A histidine stands out at this site on the target, the N-terminal domain of a bacterial MaoC-like dehydratase domain-containing protein. It lies midway along the strand that paired with the starting design, a 72-residue minibinder. All structures and effects described here came from calculations on the modelled interface, and none was measured in the laboratory.

Target sequence: MAMVERLAAFATTAKQKDFEWDFTKGVESYETWDEIEIGASGPGMRVFEVTEDDILSFNRSCLETDPMLVDPEYAAAHGGLRQHPLFVVQVVFWCIDTGIGSWLRSPGARNPGQHIELFEPFVVGETITATITHQDKWIRRDKTYVEDEVALHNQDGVLKAVWFTRLIIPPNRAELVRYASL

Starting binder sequence: MSLSDLIYDENGRYPVSSKKLEFKNANVTIFSTKDKKGNELFAVLYKFKDEKKKIIKGFSDKEDLEDFLKEF

Folding the sequences together gives this model.
């Protein structure tokens, strides 16, 4: 509650203000480990329209001082505003929202490994969509793991990034109810 | 932990420090931060000089990060 309210109070971009910061909302509808089918795929709930404000706001939020990241006038004179490499995280969170793959943002799920491949930078004016695929699932030391692939493409089908994320999720409906009641 | 814990703090800022390292075969940048409980979180951005793509890997254990860096 307090963390969600504080995060919402510091949202500066239109997307940040429209983002669902209560990550427990809707979790009861998420797939449990036993329901996941390897190879199943689906789209993210939202499209990310890349704006300069999104890039600049994220750069500044990372406490960067490099004028290529935080000074748009300077950057324009020196080849254009650069984007922080972790900007991809914000794009993924927006695109997934509360849909397939949303365990990635759940405070109750463990996050044992993250691997992102960056192919093309995001360009102001691009429209980014996500496709989420259940790549694998397994059990280790009594914990139920899933690996999801999140692929980001622009409006022309150009692959921008792929995120492989490993998560520990509830094994079944009974355990999900326990997560939801916490 | 969620991805918001990796790069986001209670003030709506991403207090990520960075360190650049150059190896013969790769350029590496290590981003580090702490979560609200004081646990260190790391993201390693790297690019092998003979490849176009860049890769980010996340770590929550400094020893795992140090072991990974031995691969370069």
């Amino acid at each position: 509650m307090a963390m969600v309210e504080r995060l919402a109070a510091f949202a500066t971009t239109a997307k940040q203000k429209d983002f669902e910061w209560d990550f427990t909302k809707g979790v009861e509808s998420y797939e449990t480990w036993d329901e996941i089918e390897i190879g199943a795929s689906g789209p993210g709930m939202r499209v990310f329209e890349v704006t300069e404000d999104d890039i600049l706001s994220f750069n500044r939020s990372c406490l960067e001082t490099d004028p290529m990241l935080v000074d748009p006038e300077y950057a324009a004179a020196h080849g254009g505003l650069r984007q922080h490499p972790l900007f991809v995280v914000q794009v993924v969170f927006w695109c997934i929202d509360t849909g397939i793959g949303s365990w990635l943002r759940s405070p109750g799920a463990r996050n044992p490994g993250q691997h992102i491949e960056l192919f093309e930078p995001f360009v102001v004016g691009e429209t980014i969509t996500a496709t989420i695929t259940h790549q694998d699932k397994w059990i280790r030391r009594d914990k139920t793991y899933v690996e999801d692939e999140v692929a980001l493409h622009n409006q022309d089908g150009v692959l921008k990034a792929v995120w492989f994320t490993r998560l520990i999720i509830p094994p079944n409906r009974a355990e999900l109810v326990r997560y939801a009641s916490l | 932990m969620s991805l918001s814990d990796l790069i986001y703090d209670e003030n709506g800022r991403y207090p990520v420090s960075s360190k650049k390292l150059e190896f013969k075969n790769a350029n590496v940048t290590i981003f580090s931060t702490k979560d609200k409980k004081g646990n260190e979180l790391f993201a390693v951005l790297y690019k092998f000089k003979d490849e176009k793509k860049k890769i980010i890997k996340g770590f929550s254990d400094k020893e795992d990060l140090e072991d990974f860096l031995k691969e370069f």

That histidine is target His115. Around it, the binder's fourth strand made backbone hydrogen bonds with target Gln114, Ile116 and Leu118, while the binder's sheet covered target His84, Pro85 and Leu86. The binder's first helix rested against target Val89, Phe93 and Trp163, and the loop after it reached target Arg6, Trp21 and Ser61. Each variant was made from the best design up to that point, called the working design, and compared with it.

## Variant 1: Tyr8Phe

Tyr8Phe, in the loop after the binder's first helix, left predicted binding essentially unchanged. The tyrosine had touched target Leu7 and Trp21, and phenylalanine kept only Trp21. Neither the hydroxyl nor the Leu7 contact seemed to contribute much in this setting. The starting design remained the working design.

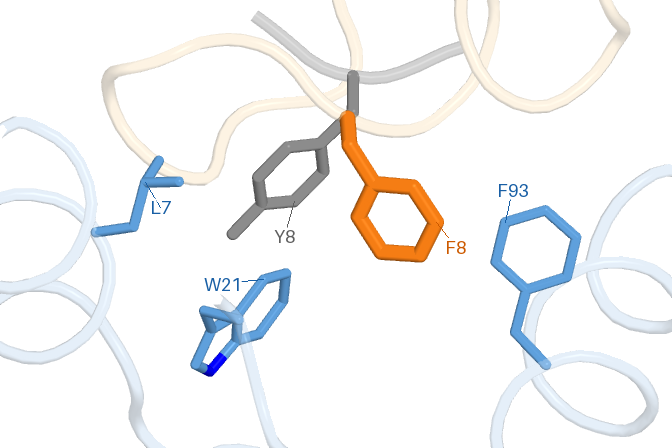
Binder Tyr8Phe is shown with the old side chain in gray, the new one in orange, and target Leu7, Trp21 and Phe93 in blue. Dashes in these pictures mark polar contacts in a single prediction; the text goes by what most predictions agree on, which may be fewer bonds.

## Variant 2: Glu10Gly and Leu45Gly

Predicted binding was far weaker with Glu10Gly in the loop and Leu45Gly in the third strand. Binder Glu10 had formed a salt bridge with target Arg6, and binder Leu45 had rested on target Pro85. The variant could not be placed reliably, so its contacts were unknown. Glycine removes both side chains and may also have loosened the sheet, but the two effects could not be separated. Neither substitution was kept.

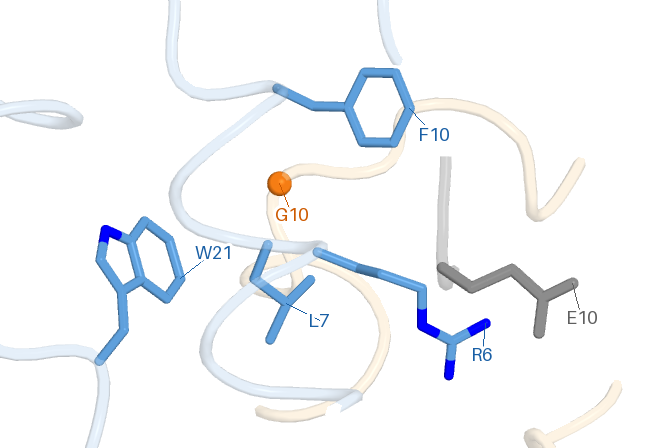
Binder Glu10Gly is laid onto the earlier pose beside target Arg6, Leu7, Phe10 and Trp21.

## Variant 3: Ile55Leu and Lys57Asn

Ile55Leu and Lys57Asn, both in the fourth strand, lowered predicted affinity. The leucine retained target His115 and added Glu117, while the asparagine still hydrogen-bonded to His115 but lacked lysine's packing against it. Binder Lys53 also lost its packing against target Glu117, and some loop contacts changed. Both new residues favor strands less than those they replaced, which may have mattered in a paired strand. The working design stayed as it was.

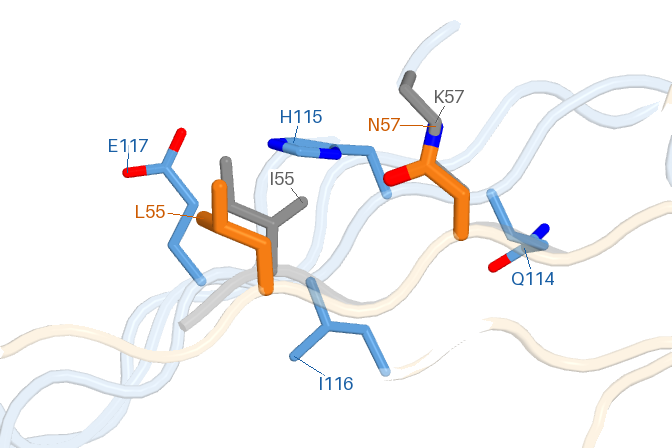
Binder Ile55Leu and Lys57Asn appear opposite target Gln114, His115, Ile116 and Glu117.

## Variant 4: Ser4Ala and Phe48Tyr

Together, Ser4Ala in the first helix and Phe48Tyr in the third strand were predicted to stabilize the complex. Binder position 4 touched target Phe93 before and after, and position 48 had no lasting target contact in either form. Binder Ile7 gained target Leu86, and binder Pro15 replaced Arg13 against target Leu63. Alanine suits both a helix and a nonpolar neighbor, although its contribution was not isolated. This variant became the working design.

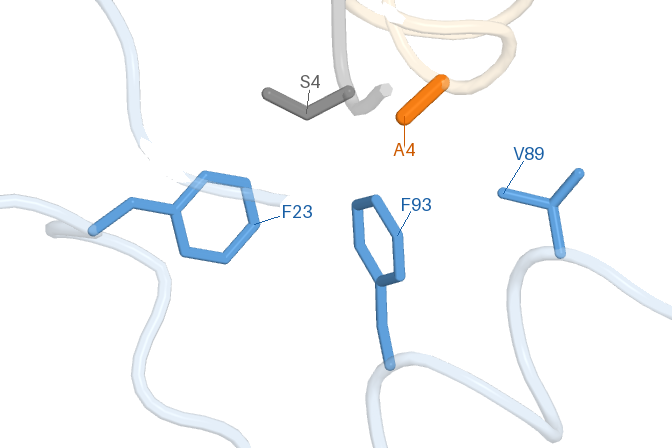
Binder Ser4Ala is shown near target Phe23, Val89 and Phe93.

## Variant 5: Tyr8Met

With Tyr8Met in the loop, predicted affinity was about the same. The tyrosine only grazed target Trp21 in this working design, and methionine lay against target Leu7 instead. One modest contact apparently stood in for another, and Tyr8 was retained.

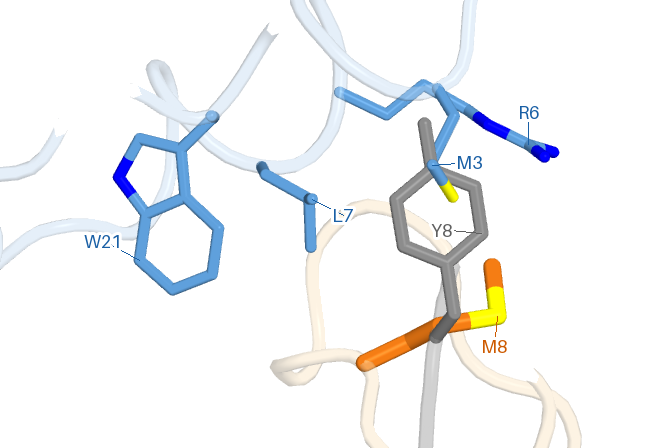
Binder Tyr8Met is drawn with target Met3, Arg6, Leu7 and Trp21.

## Variant 6: Ile7Lys, Tyr8Trp and Ile55Met

The loop substitutions Ile7Lys and Tyr8Trp, combined with Ile55Met in the fourth strand, greatly reduced predicted binding. No dependable arrangement of the complex emerged. Binder Ile7 had sat among target Phe58, Leu86 and Val89, a hydrophobic patch where a charge would probably be costly. The larger ring near target Trp21 or the flexible methionine beside target His115 could also have contributed. All three were discarded.

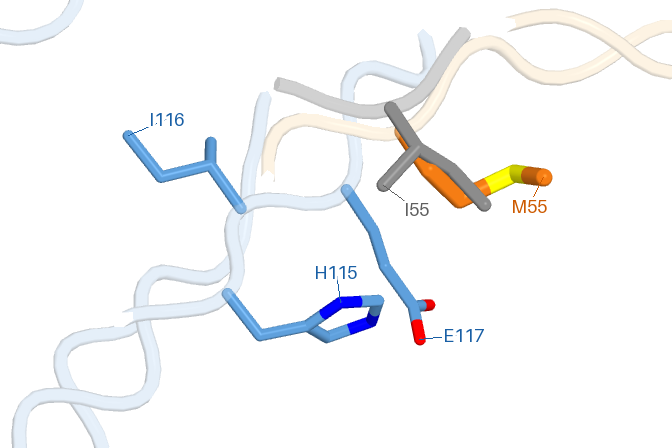
Binder Ile55Met appears alongside target His115, Ile116 and Glu117.

## Variant 7: Ile7Val, Phe31Tyr and Ile55Thr

Predicted affinity increased with Ile7Val in the loop, Phe31Tyr in the second strand and Ile55Thr in the fourth. The valine kept target Phe58 and Leu86 but no longer reached Val89. The new tyrosine stayed on target His84 and Pro85, and the threonine, β-branched like isoleucine, stayed on target His115. Meanwhile, binder Tyr8 gained target Phe23 and Phe93. A smaller neighbor may have let its ring settle among these aromatics, though no single substitution could be credited. All three entered the working design.

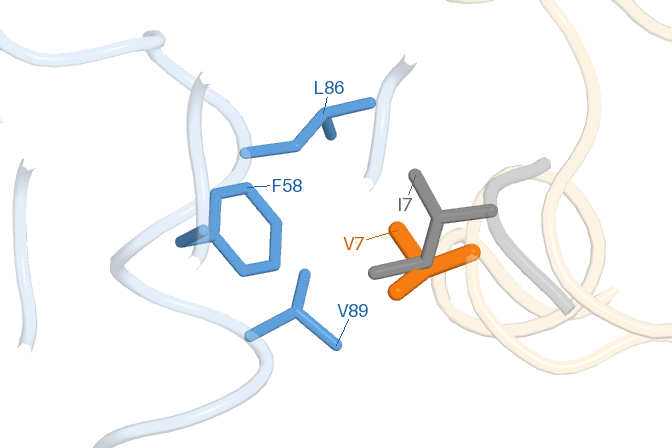
Binder Ile7Val is shown among target Phe58, Leu86 and Val89.

## Variant 8: Ala4Leu

Ala4Leu, in the first helix, was predicted to destabilize the complex. Leucine kept alanine's contact with target Phe93 and extended to Phe23, but binder Tyr8 lost both of those partners. The larger side chain probably competed with the tyrosine for space. A new salt bridge between binder Lys52 and target Glu120 evidently did not compensate, and Ala4 stayed.

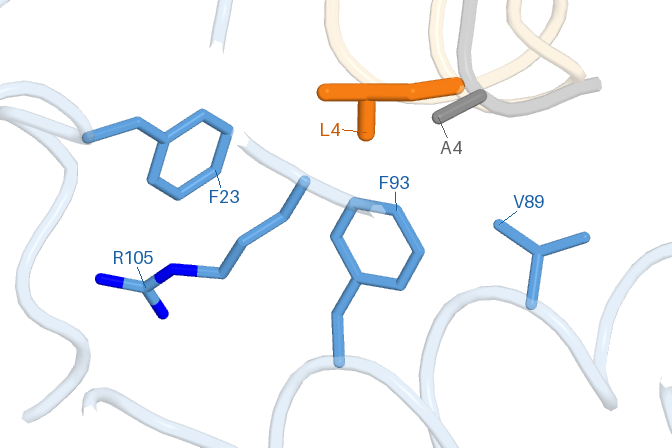
Binder Ala4Leu is drawn with target Phe23, Val89, Phe93 and Arg105.

## Variant 9: Glu10Thr, Asn11Phe and Lys53Asn

Glu10Thr and Asn11Phe in the loop, with Lys53Asn just before the fourth strand, gave much lower predicted affinity. The threonine left target Met3 and only brushed Ser61 and Cys62. Whereas binder Asn11 had scarcely met target Arg6, phenylalanine lay against target Leu7, Phe10, Gln16, Trp21 and Ser61.

However, binder position 53 lost its salt bridge to target Glu117, binder Arg13 came close to the like charge of target Arg6, and binder Met1 and Leu3 lost backbone hydrogen bonds to target Gln114. These polar costs plausibly outweighed the added packing, and the variant was dropped.

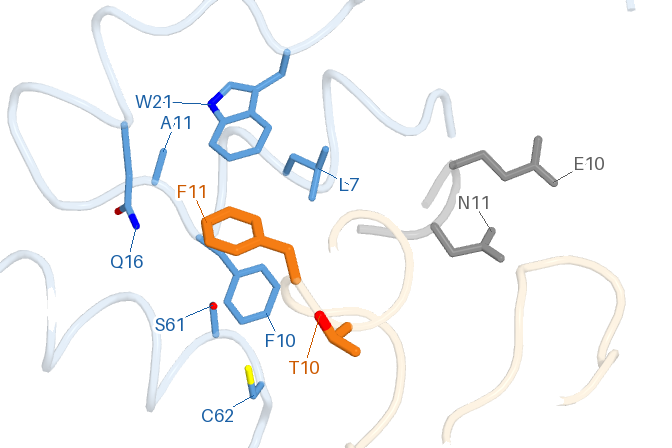
Binder Asn11Phe and Glu10Thr are shown near target Leu7, Phe10, Trp21, Ser61 and Cys62, with the old binder laid onto the new pose.

## Variant 10: Glu10Leu and Asn11Asp

Predicted binding was weaker after the loop substitutions Glu10Leu and Asn11Asp. Binder position 10 moved from target Met3 to Cys62, and the aspartate formed a salt bridge with target Arg6 while touching Leu7. The backbone hydrogen bonds from binder Met1 and Leu3 to target Gln114 again disappeared, suggesting that local gains came at the expense of the first helix's fit. Neither substitution was carried forward.

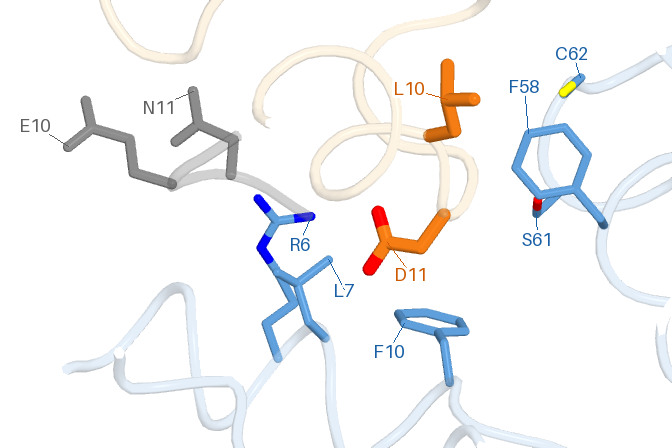
Binder Glu10Leu and Asn11Asp appear near target Arg6, Leu7, Ser61 and Cys62, with the old binder superimposed on the new pose.

## Variant 11: Glu10Arg

Reversing a loop charge with Glu10Arg improved predicted binding. The glutamate had rested against target Met3, whereas arginine hydrogen-bonded to the backbone of target Ser61. Binder Val16 also gained packing and a backbone hydrogen bond with target Cys62, although binder Lys54 lost its packing against target Leu118. The long hydrogen-bond donor may have helped seat the loop along this stretch of the target. Arg10 joined the working design.

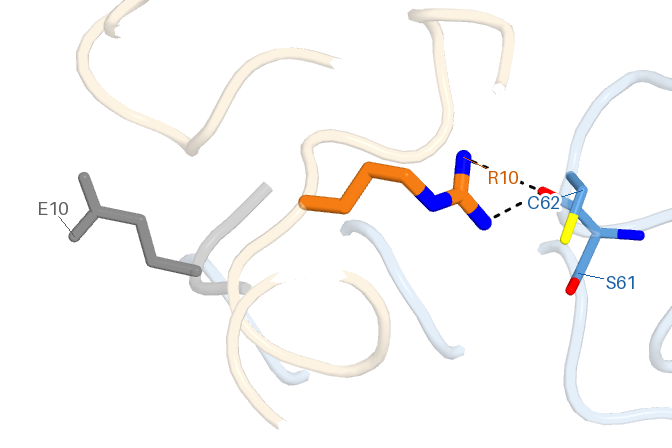
Binder Glu10Arg is drawn beside target Ser61 and Cys62, with the old binder laid onto the new pose.

## Variant 12: Tyr8Met and Lys37Asn

Predicted affinity decreased when Tyr8Met was paired with Lys37Asn, in a separate loop. By now binder Tyr8 lay among target Phe19, Trp21, Phe23 and Phe93, and methionine reached only Trp21 and Gln90. Binder position 37 made no persistent contact before or after. Binder Leu3 also lost its packing against target Gln114, and binder Arg10 its bond to target Ser61. The ring may have mattered more here than in variant 5, where it was hardly engaged, but an effect of Lys37Asn could not be excluded. The pair was set aside.

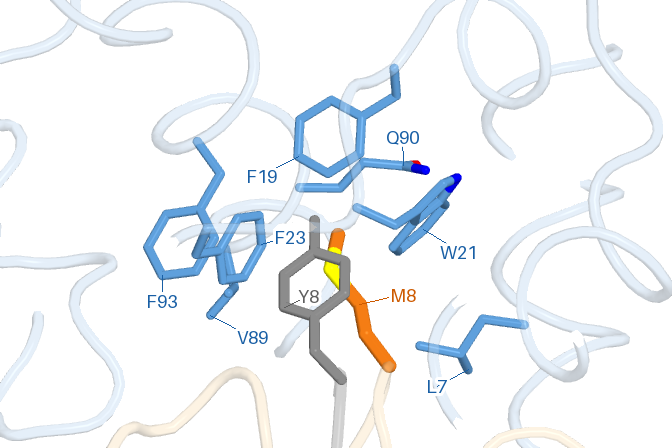
Binder Tyr8Met is shown with target Phe19, Trp21, Phe23, Gln90 and Phe93.

## Variant 13: Ser2Ala, Tyr8Met and Lys70Glu

Ser2Ala in the first helix, Tyr8Met in the loop and Lys70Glu in the second helix made predicted binding much weaker. The serine had lightly touched target Leu104, Asn111, Gln114 and Trp163, while alanine brushed only Gln114. Methionine held target Trp21 and Phe93 but lost Phe19 and Phe23, and binder position 70 had no steady partner on the target either way.

Binder Leu3 lost target Trp163 and its backbone bond to Gln114, and binder Arg10 again let go of target Ser61. Disturbing helix and loop together may explain the large loss. The working design was unchanged.

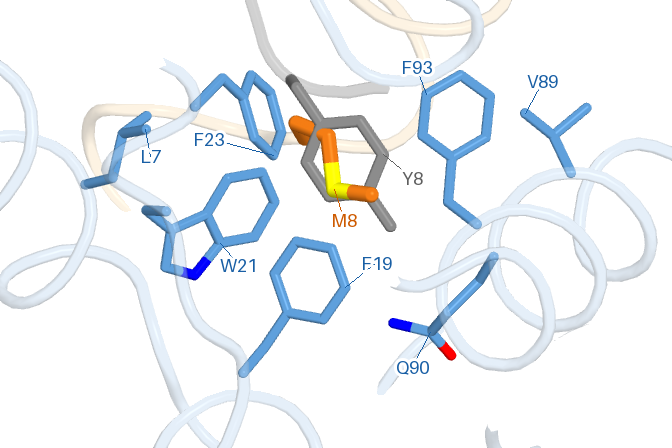
Binder Tyr8Met appears among target Leu7, Phe19, Trp21, Phe23 and Phe93.

## Variant 14: Leu6Phe and Leu41Val

Predicted binding was stronger with Leu6Phe in the first helix and Leu41Val in the third strand. Phenylalanine lay on target Leu86 as leucine had, and binder position 41 remained without a lasting target contact. The binder shifted, bringing its Met1 against target Phe93, Asn111 and Trp163. Binder Leu3 gave up target Trp163 and its backbone bond to Gln114, and binder Val7 left target Phe58. The broader ring may have encouraged this move, but the local contacts did not explain the gain. Both substitutions were kept.

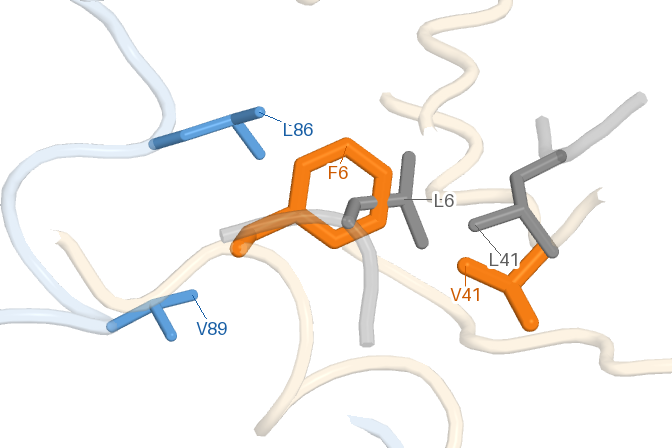
Binder Leu6Phe and Leu41Val are drawn with target Leu86 and Val89.

## Variant 15: Ser2Phe and Arg10Glu

Ser2Phe in the first helix and Arg10Glu in the loop had little effect on predicted binding. In the shifted complex, binder Arg10 had a backbone hydrogen bond with target Gln16, packing against Lys17 and a salt bridge with Glu20. Glutamate preserved the first two. The phenylalanine met target Asn111 where serine had grazed Gln114, and binder Met1 exchanged target Phe93, Asn111 and Trp163 for Arg105. Either the positive charge mattered little in this arrangement or the substitutions offset each other. Neither was adopted.

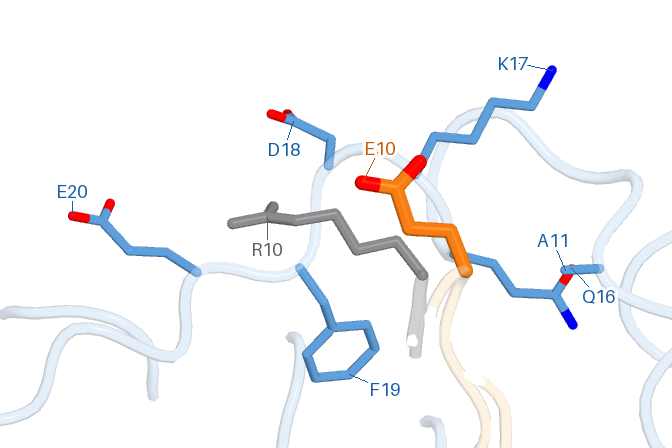
Binder Arg10Glu is shown beside target Gln16, Lys17, Asp18, Phe19 and Glu20.

## The final design

Variant 14 was the best overall, with far stronger predicted binding than the starting design. It carried Ser4Ala, Leu6Phe, Ile7Val, Glu10Arg, Phe31Tyr, Leu41Val, Phe48Tyr and Ile55Thr.

Final binder sequence: MSLADFVYDRNGRYPVSSKKLEFKNANVTIYSTKDKKGNEVFAVLYKYKDEKKKTIKGFSDKEDLEDFLKEF

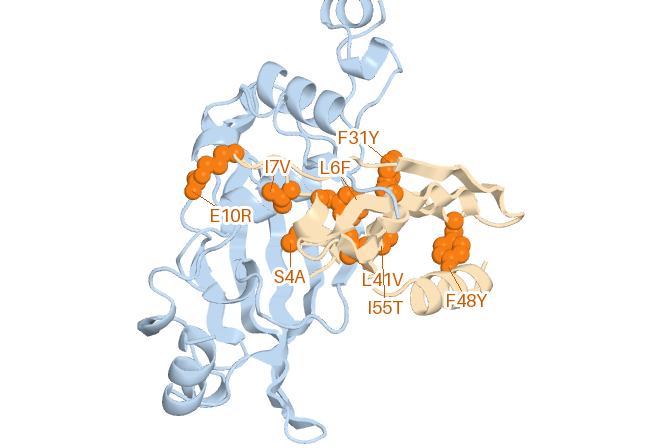
The whole final complex is shown with the target in pale blue, the binder in pale orange and the side chains that differ from the start as orange spheres.

## What the target wants from a binder

The predictions favored a binder strand paired with the target's, through backbone hydrogen bonds from binder Lys54, Ile56 and Gly58 to target Leu118, Ile116 and Gln114. The preferred designs had a β-branched residue at 55 and lysine at 57 beside target His115, with Lys53 opposite target Glu117. They covered target His84, Pro85 and Leu86 with aromatic or aliphatic side chains at binder positions 6, 31, 45 and 56.

Near target Phe93, the predictions favored a small residue at binder position 4, a compact hydrophobic one at 7 and an aromatic ring at 8. Loop contacts depended on how the binder sat: in the final complex, binder Tyr8 had moved against target Phe58 and Ser61 and hydrogen-bonded to the backbone of target Leu7 and Phe10. Arginine was favored at binder position 10, though its advantage after the shift was uncertain.

The predictions argued most directly against leucine's bulk at binder position 4. On evidence from combined substitutions only, they also discouraged glycine at 10 and 45, a charge at 7, removal of a well-packed ring at 8, loss of the Lys53 salt bridge, and replacements at 10 and 11 that gained local contacts while disturbing others.